# Fitting a nanobody to a flavin reductase family protein

A leucine on a short helix marked the site on this target, a flavin reductase family protein from the Terrabacteria group. Around it lay more nonpolar side chains and a histidine, with polar and charged loops beyond. The binder was a 121-residue nanobody. All structures and effects on binding described here were computed, with each outcome resting on a model's assessment of the interface and none on measurement.

Target sequence, possibly one domain of the protein: MEKRAIELNRLDLQPFSAFDPDGLLLVVGESVEKANVMTIGWGTFGIMWRKPVVMAMVRPTRYTWEFISEAADFTVNWLSSDKKDALQLCGTASGRDINKFAAAGLHPVQAGKVSSPILEESVLSLECRIIYKDLLRPEQFIDPLLELHYGQKDYHGLFYGEVVAATGTSAFLRKDEKDCTALHAD

Starting nanobody: QVQLVESGGGLVQAGGSLRLSCAASGRISSRSNFGWFRQAPGKEREFVAVVSWSSGITDYAHSVKGRFTISRDNAKNTVYLQMNSLKPEDTAVYYCAVNNIGYDDRGEFYWGQGTQVTVSS

The predicted pose of the binder on its target:
Amino acid sequence: MEKRAIELNRLDLQPFSAFDPDGLLLVVGESVEKANVMTIGWGTFGIMWRKPVVMAMVRPTRYTWEFISEAADFTVNWLSSDKKDALQLCGTASGRDINKFAAAGLHPVQAGKVSSPILEESVLSLECRIIYKDLLRPEQFIDPLLELHYGQKDYHGLFYGEVVAATGTSAFLRKDEKDCTALHAD
Amino acid sequence: QVQLVESGGGLVQAGGSLRLSCAASGRISSRSNFGWFRQAPGKEREFVAVVSWSSGITDYAHSVKGRFTISRDNAKNTVYLQMNSLKPEDTAVYYCAVNNIGYDDRGEFYWGQGTQVTVSS
């Protein structure tokens, strides 16, 4: 499957089907040799601060926290539907215990704009510079059901990454031309 | 599919105690959290207590801390709420809920039918 650089004003993402049901792969590291991968099932895409942004959520109890809490960047990677076993492995196993790249048959490769690697097996990779981060504060929950996600008080960290590069297949190119020049003005 | 059945509600005088039970059927992920919620007439549903299914770590709403205790019995697929020093303002329908959390932190919420607790002065 042929991949190419995608101009951000041409990128077509489906926000309500990207994370759910299969998840995406978050990769964080200083290099191909010093990186971790985990499956993420929650996040958002959009425009914030006049920038294209991915927000990724990571619990402080996950091994990935040790990477992302001090990181300058991350990548978000889509796999094809025939790789659900890799997504399940990266969501259930800890990088503390095993090399998840090797166990899942994933090959990290150097990214174009960030230190965190992208995945050879991805059908789309977004390279993201972290520009803001926060912690969920339970006193701000208006819907009390949200507490049921946090029985161990492991409220997610929120990591906002400016998308600085995208590489993917033609499936992620916008069908209809829309004016996305505001994303590039700055 | 998960089903939850509450029991143990009733009428009690202020200062008294009740123990609620929530029996779960179906497969419960080890990553799941169980909670108790309550809703008084004309009020919004409020959080009461939560317990982690695997670790047994608990948390409580400020209004019940020190008086209520949530616990679980993994072998019986059951969660309890021990309510001591009951006050008239504790009068509500009490609901058991579970967030059956999967590998990607997604959850599926299931609710019991509710059990009435009435605290008379």
């Amino acid at each position: 499957m042929e991949k190419r650089a995608i101009e951000l004003n041409r990128l077509d993402l489906q926000p309500f089907s990207a994370f759910d049901p299969d998840g995406l792969l978050l990769v964080v590291g200083e290099s191909v040799e010093k990186a971790n991968v985990m499956t993420i099932g929650w996040g958002t895409f959009g425009i914030m601060w006049r920038k294209p942004v991915v927000m990724a959520m990571v619990r402080p109890t996950r091994y990935t926290w040790e990477f992302i809490s001090e990181a300058a960047d991350f990548t978000v990677n889509w796999l094809s539907s025939d790789k659900k076993d890799a997504l399940q492995l990266c969501g259930t196993a800890s990088g503390r215990d095993i090399n998840k790249f090797a166990a899942a048959g994933l090959h990290p490769v150097q990214a174009g704009k960030v230190s965190s690697p992208i995945l050879e097996e991805s059908v789309l990779s977004l390279e993201c510079r972290i520009i803001y981060k926060d912690l969920l504060r339970p006193e701000q929950f208006i819907d009390p059901l949200l507490e049921l996600h946090y029985g161990q008080k492991d409220y997610h960290g929120l990591f906002y990454g400016e998308v600085v590069a995208a590489t993917g297949t033609s499936a992620f190119l916008r069908k209809d031309e829309k004016d996305c020049t505001a994303l590039h003005a700055d | 599919q998960v089903q939850l059945v509450e029991s143990g509600g009733g009428l009690v005088q202020a200062g008294g105690s009740l123990r609620l039970s929530c029996a779960a059927s179906g497969r419960i992920s080890s990553r799941s959290n169980f909670g108790w919620f309550r809703q008084a007439p004309g009020k919004e549903r409020e959080f009461v207590a939560v317990v982690s299914w695997s670790s047994g770590i608990t948390d409580y709403a400020h209004s019940v801390k020190g008086r209520f205790t949530i616990s679980r019995d993994n072998a019986k697929n059951t969660v309890y709420l021990q309510m001591n020093s009951l006050k008239p303002e504790d009068t509500a329908v009490y609901y058991c809920a579970v967030n059956n959390i999967g590998y990607d932190d997604r959850g599926e919420f299931y609710w019991g039918q509710g059990t009435q607790v009435t605290v008379s002065s």

Numbering runs sequentially along each chain, without an antibody numbering scheme. The leucine was the target's L148. In the starting model, the binder's F37, F47, F109 and W111 covered its helix, CDR2 faced the target's G151 to K153, and CDR3 reached toward the target's P21, R59 and T92. Each round mutated the running best, initially this starting design.

## Round 1: I101P/Y103T

I101P/Y103T was predicted to weaken binding. In CDR3, I101 had grazed the target's R59, L148 and H149, while Y103 had rested against T92. The variant gave no reliable pose, so its contacts could not be read. Proline restricts a loop's backbone and threonine has far less reach than tyrosine, but neither mutation could be blamed individually.

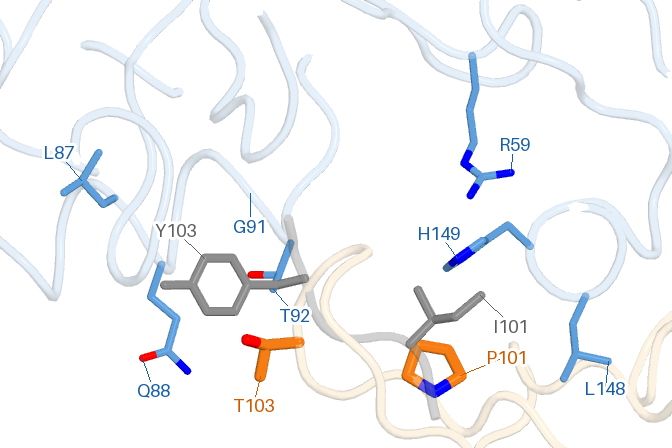
I101P/Y103T near the target's R59, T92, L148 and H149, with old side chains in gray, new ones in orange and target residues in blue. Dashes in these pictures mark polar contacts in a single prediction; the text follows the consensus of the predictions, so the two can differ.

## Round 2: N99Y

Under N99Y, interaction with the target was predicted to be disfavoured. N99, in CDR3, had lain against the target's L148 and hydrogen-bonded to its backbone and to H149. The model could not place the tyrosine variant with confidence, perhaps because the ring was too bulky for that space.

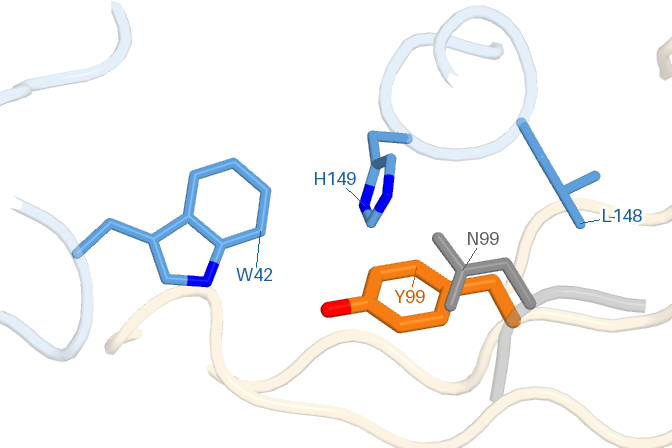
N99Y with the target's W42, L148 and H149.

## Round 3: D105E/R106V

The computed outcome of D105E/R106V was a loss. In CDR3, D105 had formed a salt bridge with the target's R59 and a hydrogen bond with H156, and R106 had bonded to the backbone of P21. Again no dependable pose emerged. Glutamate keeps the charge but moves it outward, and valine has no side-chain donor, so either could have disturbed this polar patch. The starting design remained the running best.

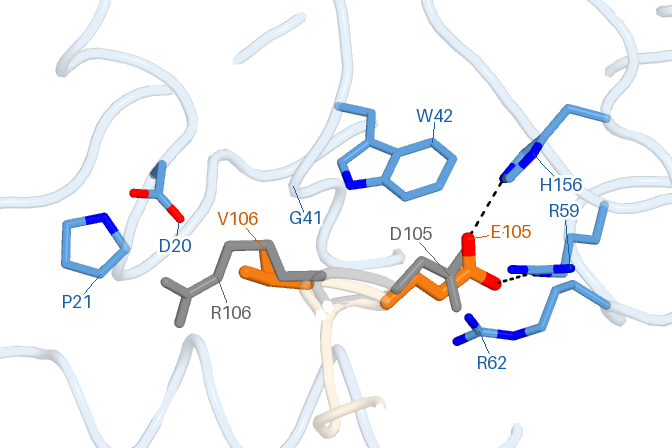
D105E/R106V with the target's D20, P21, W42, R59 and H156.

## Round 4: N99V

The N99V variant was predicted to bind more tightly than the running best. Valine gave up the asparagine's hydrogen bonds and nestled against the target's L148 and H149. Elsewhere, the binder's Y103 left T92 and formed hydrogen bonds with the target's D22. A compact nonpolar group plausibly suited the leucine surface better than an amide, which is costly to strip of water. N99V was carried forward.

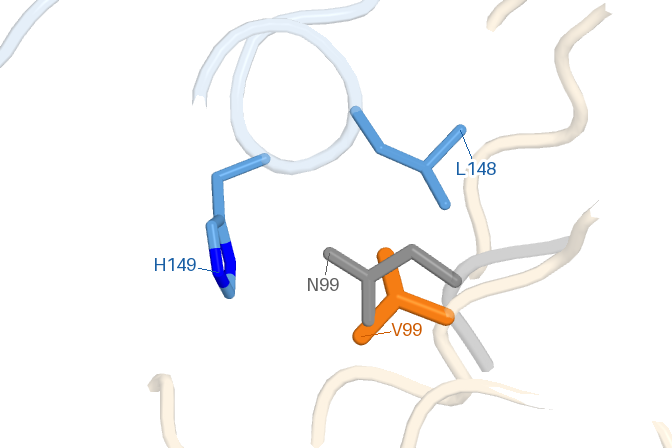
N99V with the target's L148 and H149.

## Round 5: R31Y

The binder with R31Y was a weaker predicted hit than the running best. R31, in CDR1, had sat close to the target's R62, an apparently unfavourable pairing of positive charges. Tyrosine removed that pairing but found no stable contact, and the binder's Y103 moved from D22 toward the target's M38 and R62. That shift may have outweighed any relief from repulsion.

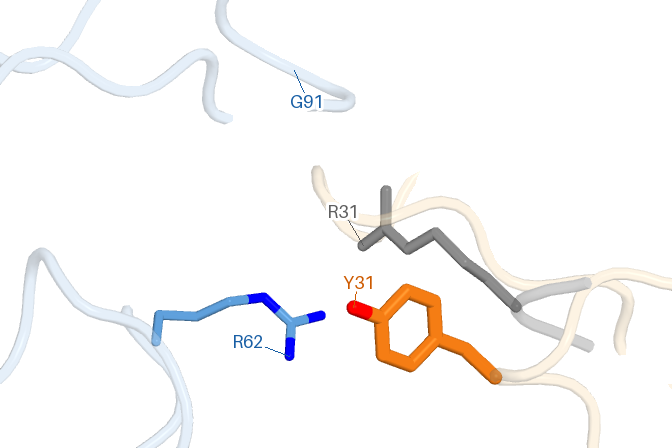
R31Y with the target's R62 and G91.

## Round 6: F34A/I101L

What F34A/I101L did to predicted binding was weaken it. Position 34, in CDR1, only brushed the target's L148 with either side chain, while L101 made fuller contact with H149 than isoleucine had. The binder's Y103 again left D22, this time for R62 and G91. Removing the phenylalanine ring might also have loosened the nanobody's own core, but the two mutations were not separated.

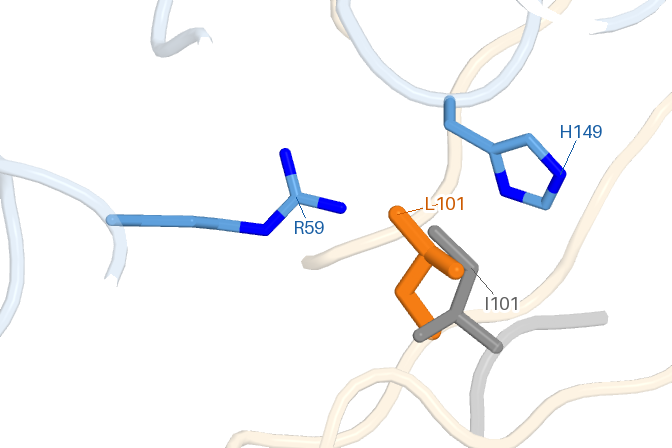
I101L with the target's R59 and H149.

## Round 7: I57S

With I57S, the model favoured interaction with the target. I57, in CDR2, had leaned on the target's Q152. Serine kept that contact and added a hydrogen bond to the backbone of G151. Glycine leaves its backbone accessible, which probably made a small hydroxyl a good partner here. I57S joined N99V in the running best.

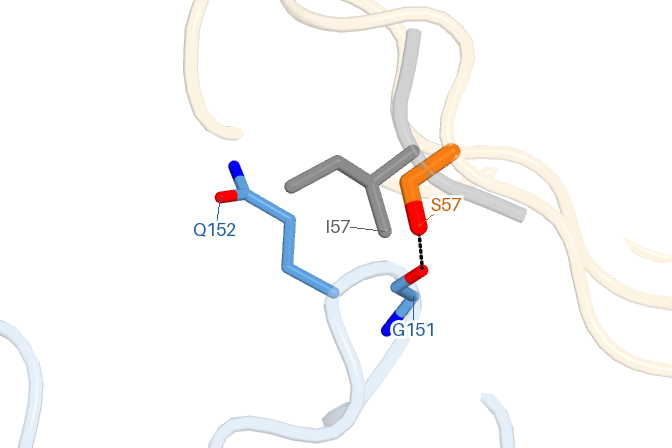
I57S with the target's G151 and Q152.

## Round 8: S57Y/V99L

The predicted outcome of S57Y/V99L was a large loss. Tyrosine gave up the serine's contacts with the target's G151 and Q152 and lay against K153, while L99 touched L148 and H149 as valine had. Backbone hydrogen bonds also vanished between the binder's R31, N33 and Y103 and the target's G91, H149 and D22, respectively. Enlarging both side chains may have unseated the neighbouring loops.

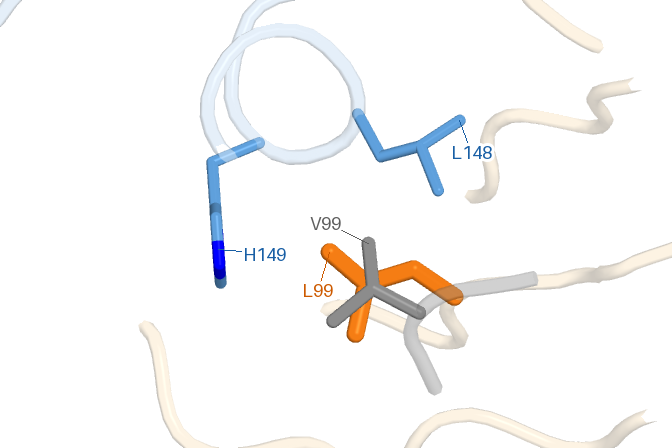
V99L with the target's L148 and H149.

## Round 9: D104T

The D104T variant was expected to bind less tightly than the running best. D104, in CDR3, had met the target's G41 and shared a backbone-to-backbone hydrogen bond with it. Threonine stayed in contact but lost the bond, and the adjacent D105 lost its packing against the target's R59 and its bond to H156. Threonine branches close to the backbone, so it may have changed the loop's shape.

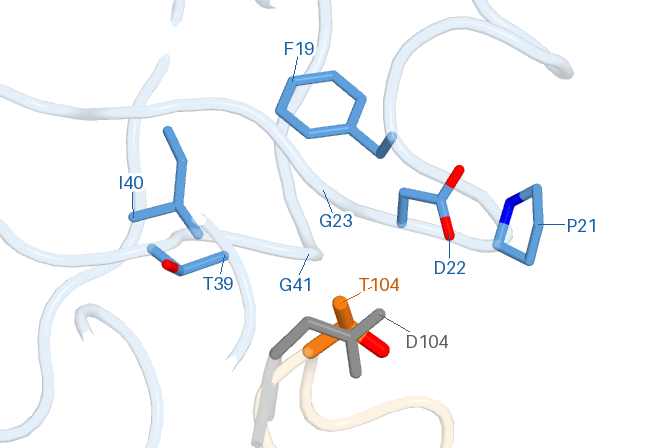
D104T with the target's D22, T39, I40 and G41.

## Round 10: A97P

The binder with A97P was a predicted hit comparable to the running best. At the base of CDR3, proline made fuller contact with the target's L148 than alanine had, while the binder's R31 lost its bond to the backbone of G91. The two effects may have offset each other, and the mutation was not kept.

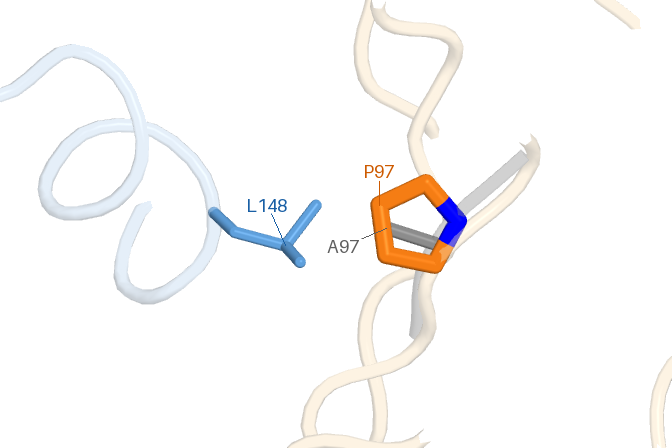
A97P with the target's L148.

## Round 11: S55Q/Y103T

S55Q/Y103T weakened predicted binding greatly. In CDR2, Q55 pressed against the target's Q152, which serine had hardly reached. Y103 had hydrogen-bonded to the target's D22 while touching T39, L87, Q88 and G91, whereas threonine engaged only R62, G91 and T92. The binder's S52 also lost its bond to Q152, and F37 its contact with P144. Losing the ring's broad footprint was a plausible cause, although Y103T was never tested alone.

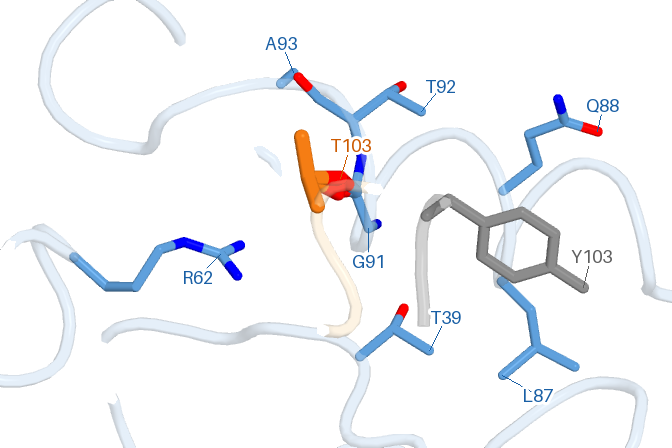
Y103T with the target's T39, R62, L87, Q88, G91 and T92.

## Round 12: V99L

Under V99L alone, the modelled interaction was disfavoured. Leucine touched the same target residues as valine, L148 and H149. Despite some new contacts elsewhere, the binder's R31 and Y103 lost their bonds to the backbones of G91 and D22. The extra carbon seemed to be accommodated at the neighbours' expense. The loss was smaller than in round 8, suggesting that S57Y had added to the damage there.

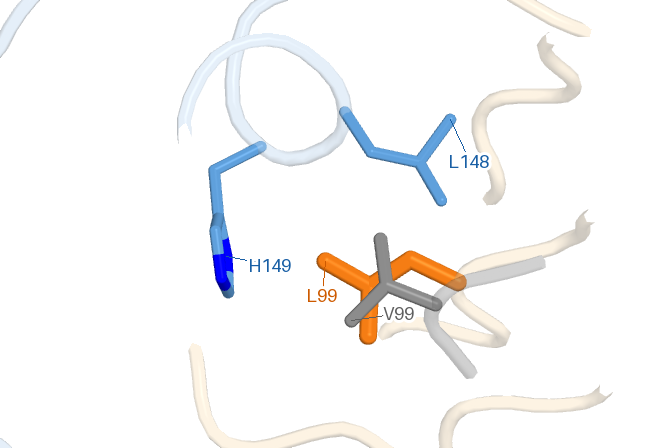
V99L with the target's L148 and H149.

## Round 13: S55T/F109I

The computed outcome of S55T/F109I was an improvement. T55 settled against the target's Q152, which serine had only skimmed. In CDR3, I109 kept the phenylalanine's contacts with L145 and L148 but no longer reached H149. The binder's S52 traded its bond to Q152 for contact with G151. Threonine's added methyl or a better aliphatic fit against the leucines could have helped. Both mutations were carried forward, their contributions unresolved.

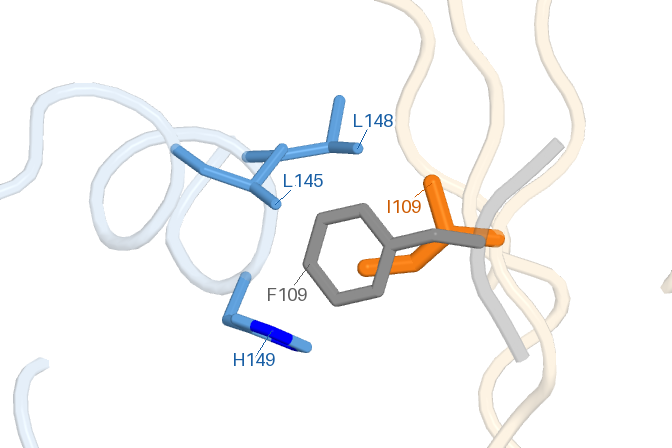
F109I with the target's L145, L148 and H149.

## Round 14: D105N

The D105N variant was predicted to bind less tightly than the running best. Aspartate had paired with the target's R59 and hydrogen-bonded to H156 and, through its own backbone, to W42. Asparagine lost all of these and bonded to R62 instead, while the binder's Y103 lost its bond to the D22 backbone. Since the two side chains are similar in size, the negative charge probably mattered.

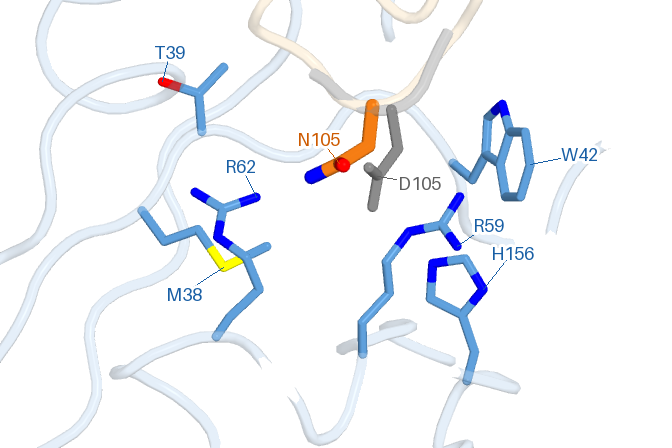
D105N with the target's W42, R59, R62 and H156.

## Round 15: V99L

Tried on the updated running best, V99L gave a weaker predicted hit. Valine now touched only the target's L148, and leucine added H149. However, the binder's Y103 let go of D22 and T39 and bonded to R62 and G91. As in round 12, the larger side chain appeared to disturb CDR3 farther along.

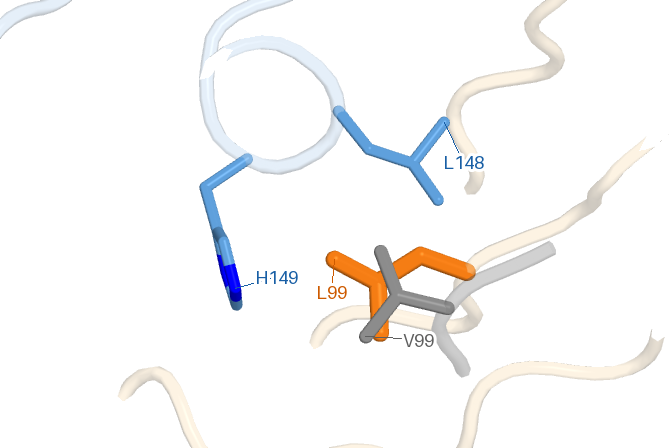
V99L with the target's L148 and H149.

## Round 16: D104T

What D104T did to predicted binding in this background was weaken it. Threonine left the target's G41 altogether, backbone bond included, and lay against D22. Across the interface, the binder's N33 and S52 lost touch with G151, and T55 with Q152. Such distant losses suggested that the whole nanobody had shifted.

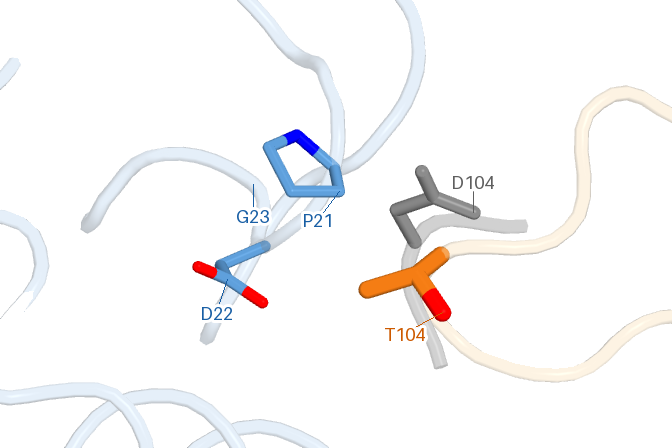
D104T with the target's P21, D22 and G23, the old binder superposed on the new pose.

## Round 17: N33T

Under N33T, interaction with the target was predicted to be strongly disfavoured. N33, in CDR1, had hydrogen-bonded to the backbones of the target's L148 and H149. Threonine touched L148 and G151 but made neither bond, and the binder's F47 and V50 lost contacts with E147, L148 and G151. New contacts elsewhere, including a salt bridge from D105 to the target's R62, did not compensate. The amide probably supplied reach and geometry that the shorter hydroxyl could not.

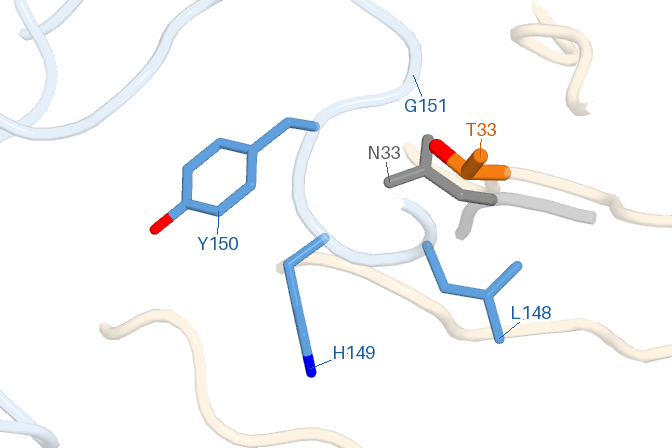
N33T with the target's L148, H149 and G151.

## The best design

The best design came from round 13 and carried S55T/I57S/N99V/F109I. Its interface was modelled with confidence, and its predicted binding was far better than that of the start.

Final nanobody: QVQLVESGGGLVQAGGSLRLSCAASGRISSRSNFGWFRQAPGKEREFVAVVSWSTGSTDYAHSVKGRFTISRDNAKNTVYLQMNSLKPEDTAVYYCAVVNIGYDDRGEIYWGQGTQVTVSS

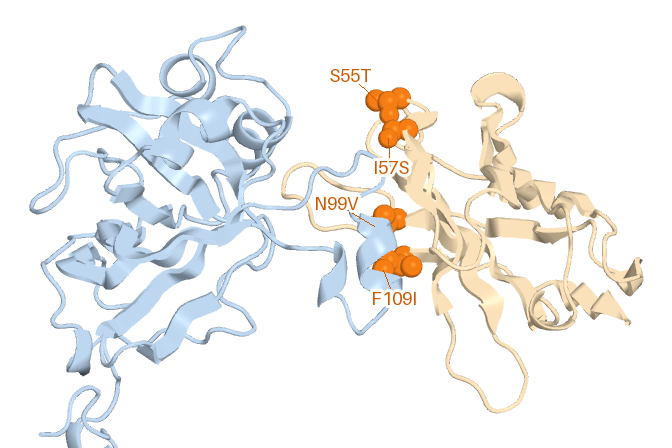
The whole final complex, with the target in pale blue, the binder in pale orange and side chains that differ from the start as orange spheres.

## What the target wants from a binder

The predictions favoured nonpolar cover for the target's P144, L145 and L148, supplied by the binder's F37, F47, V50, V99, I109 and W111. Position 99 did best with compact valine, ahead of asparagine, leucine and tyrosine.

Where that helix gave way to a loop, they favoured hydrogen bonds to the target's backbone, from the binder's N33 to L148 and H149 and from a small S57 to G151. The binder's T55 sat against Q152, though its benefit was seen only together with I109.

In CDR3, they favoured keeping Y103 bonded to the target's D22, D104 against G41, and a negatively charged D105 beside R59 and H156. The binder's R106 completed this patch with a salt bridge to the target's D20, but was never mutated alone.

The changes to avoid, on these predictions, were extra bulk at binder position 99, threonine at 33 or 104, loss of charge at 105, and tyrosine at 31. A new local contact was often not enough, especially when Y103 lost its hold on the target's D22.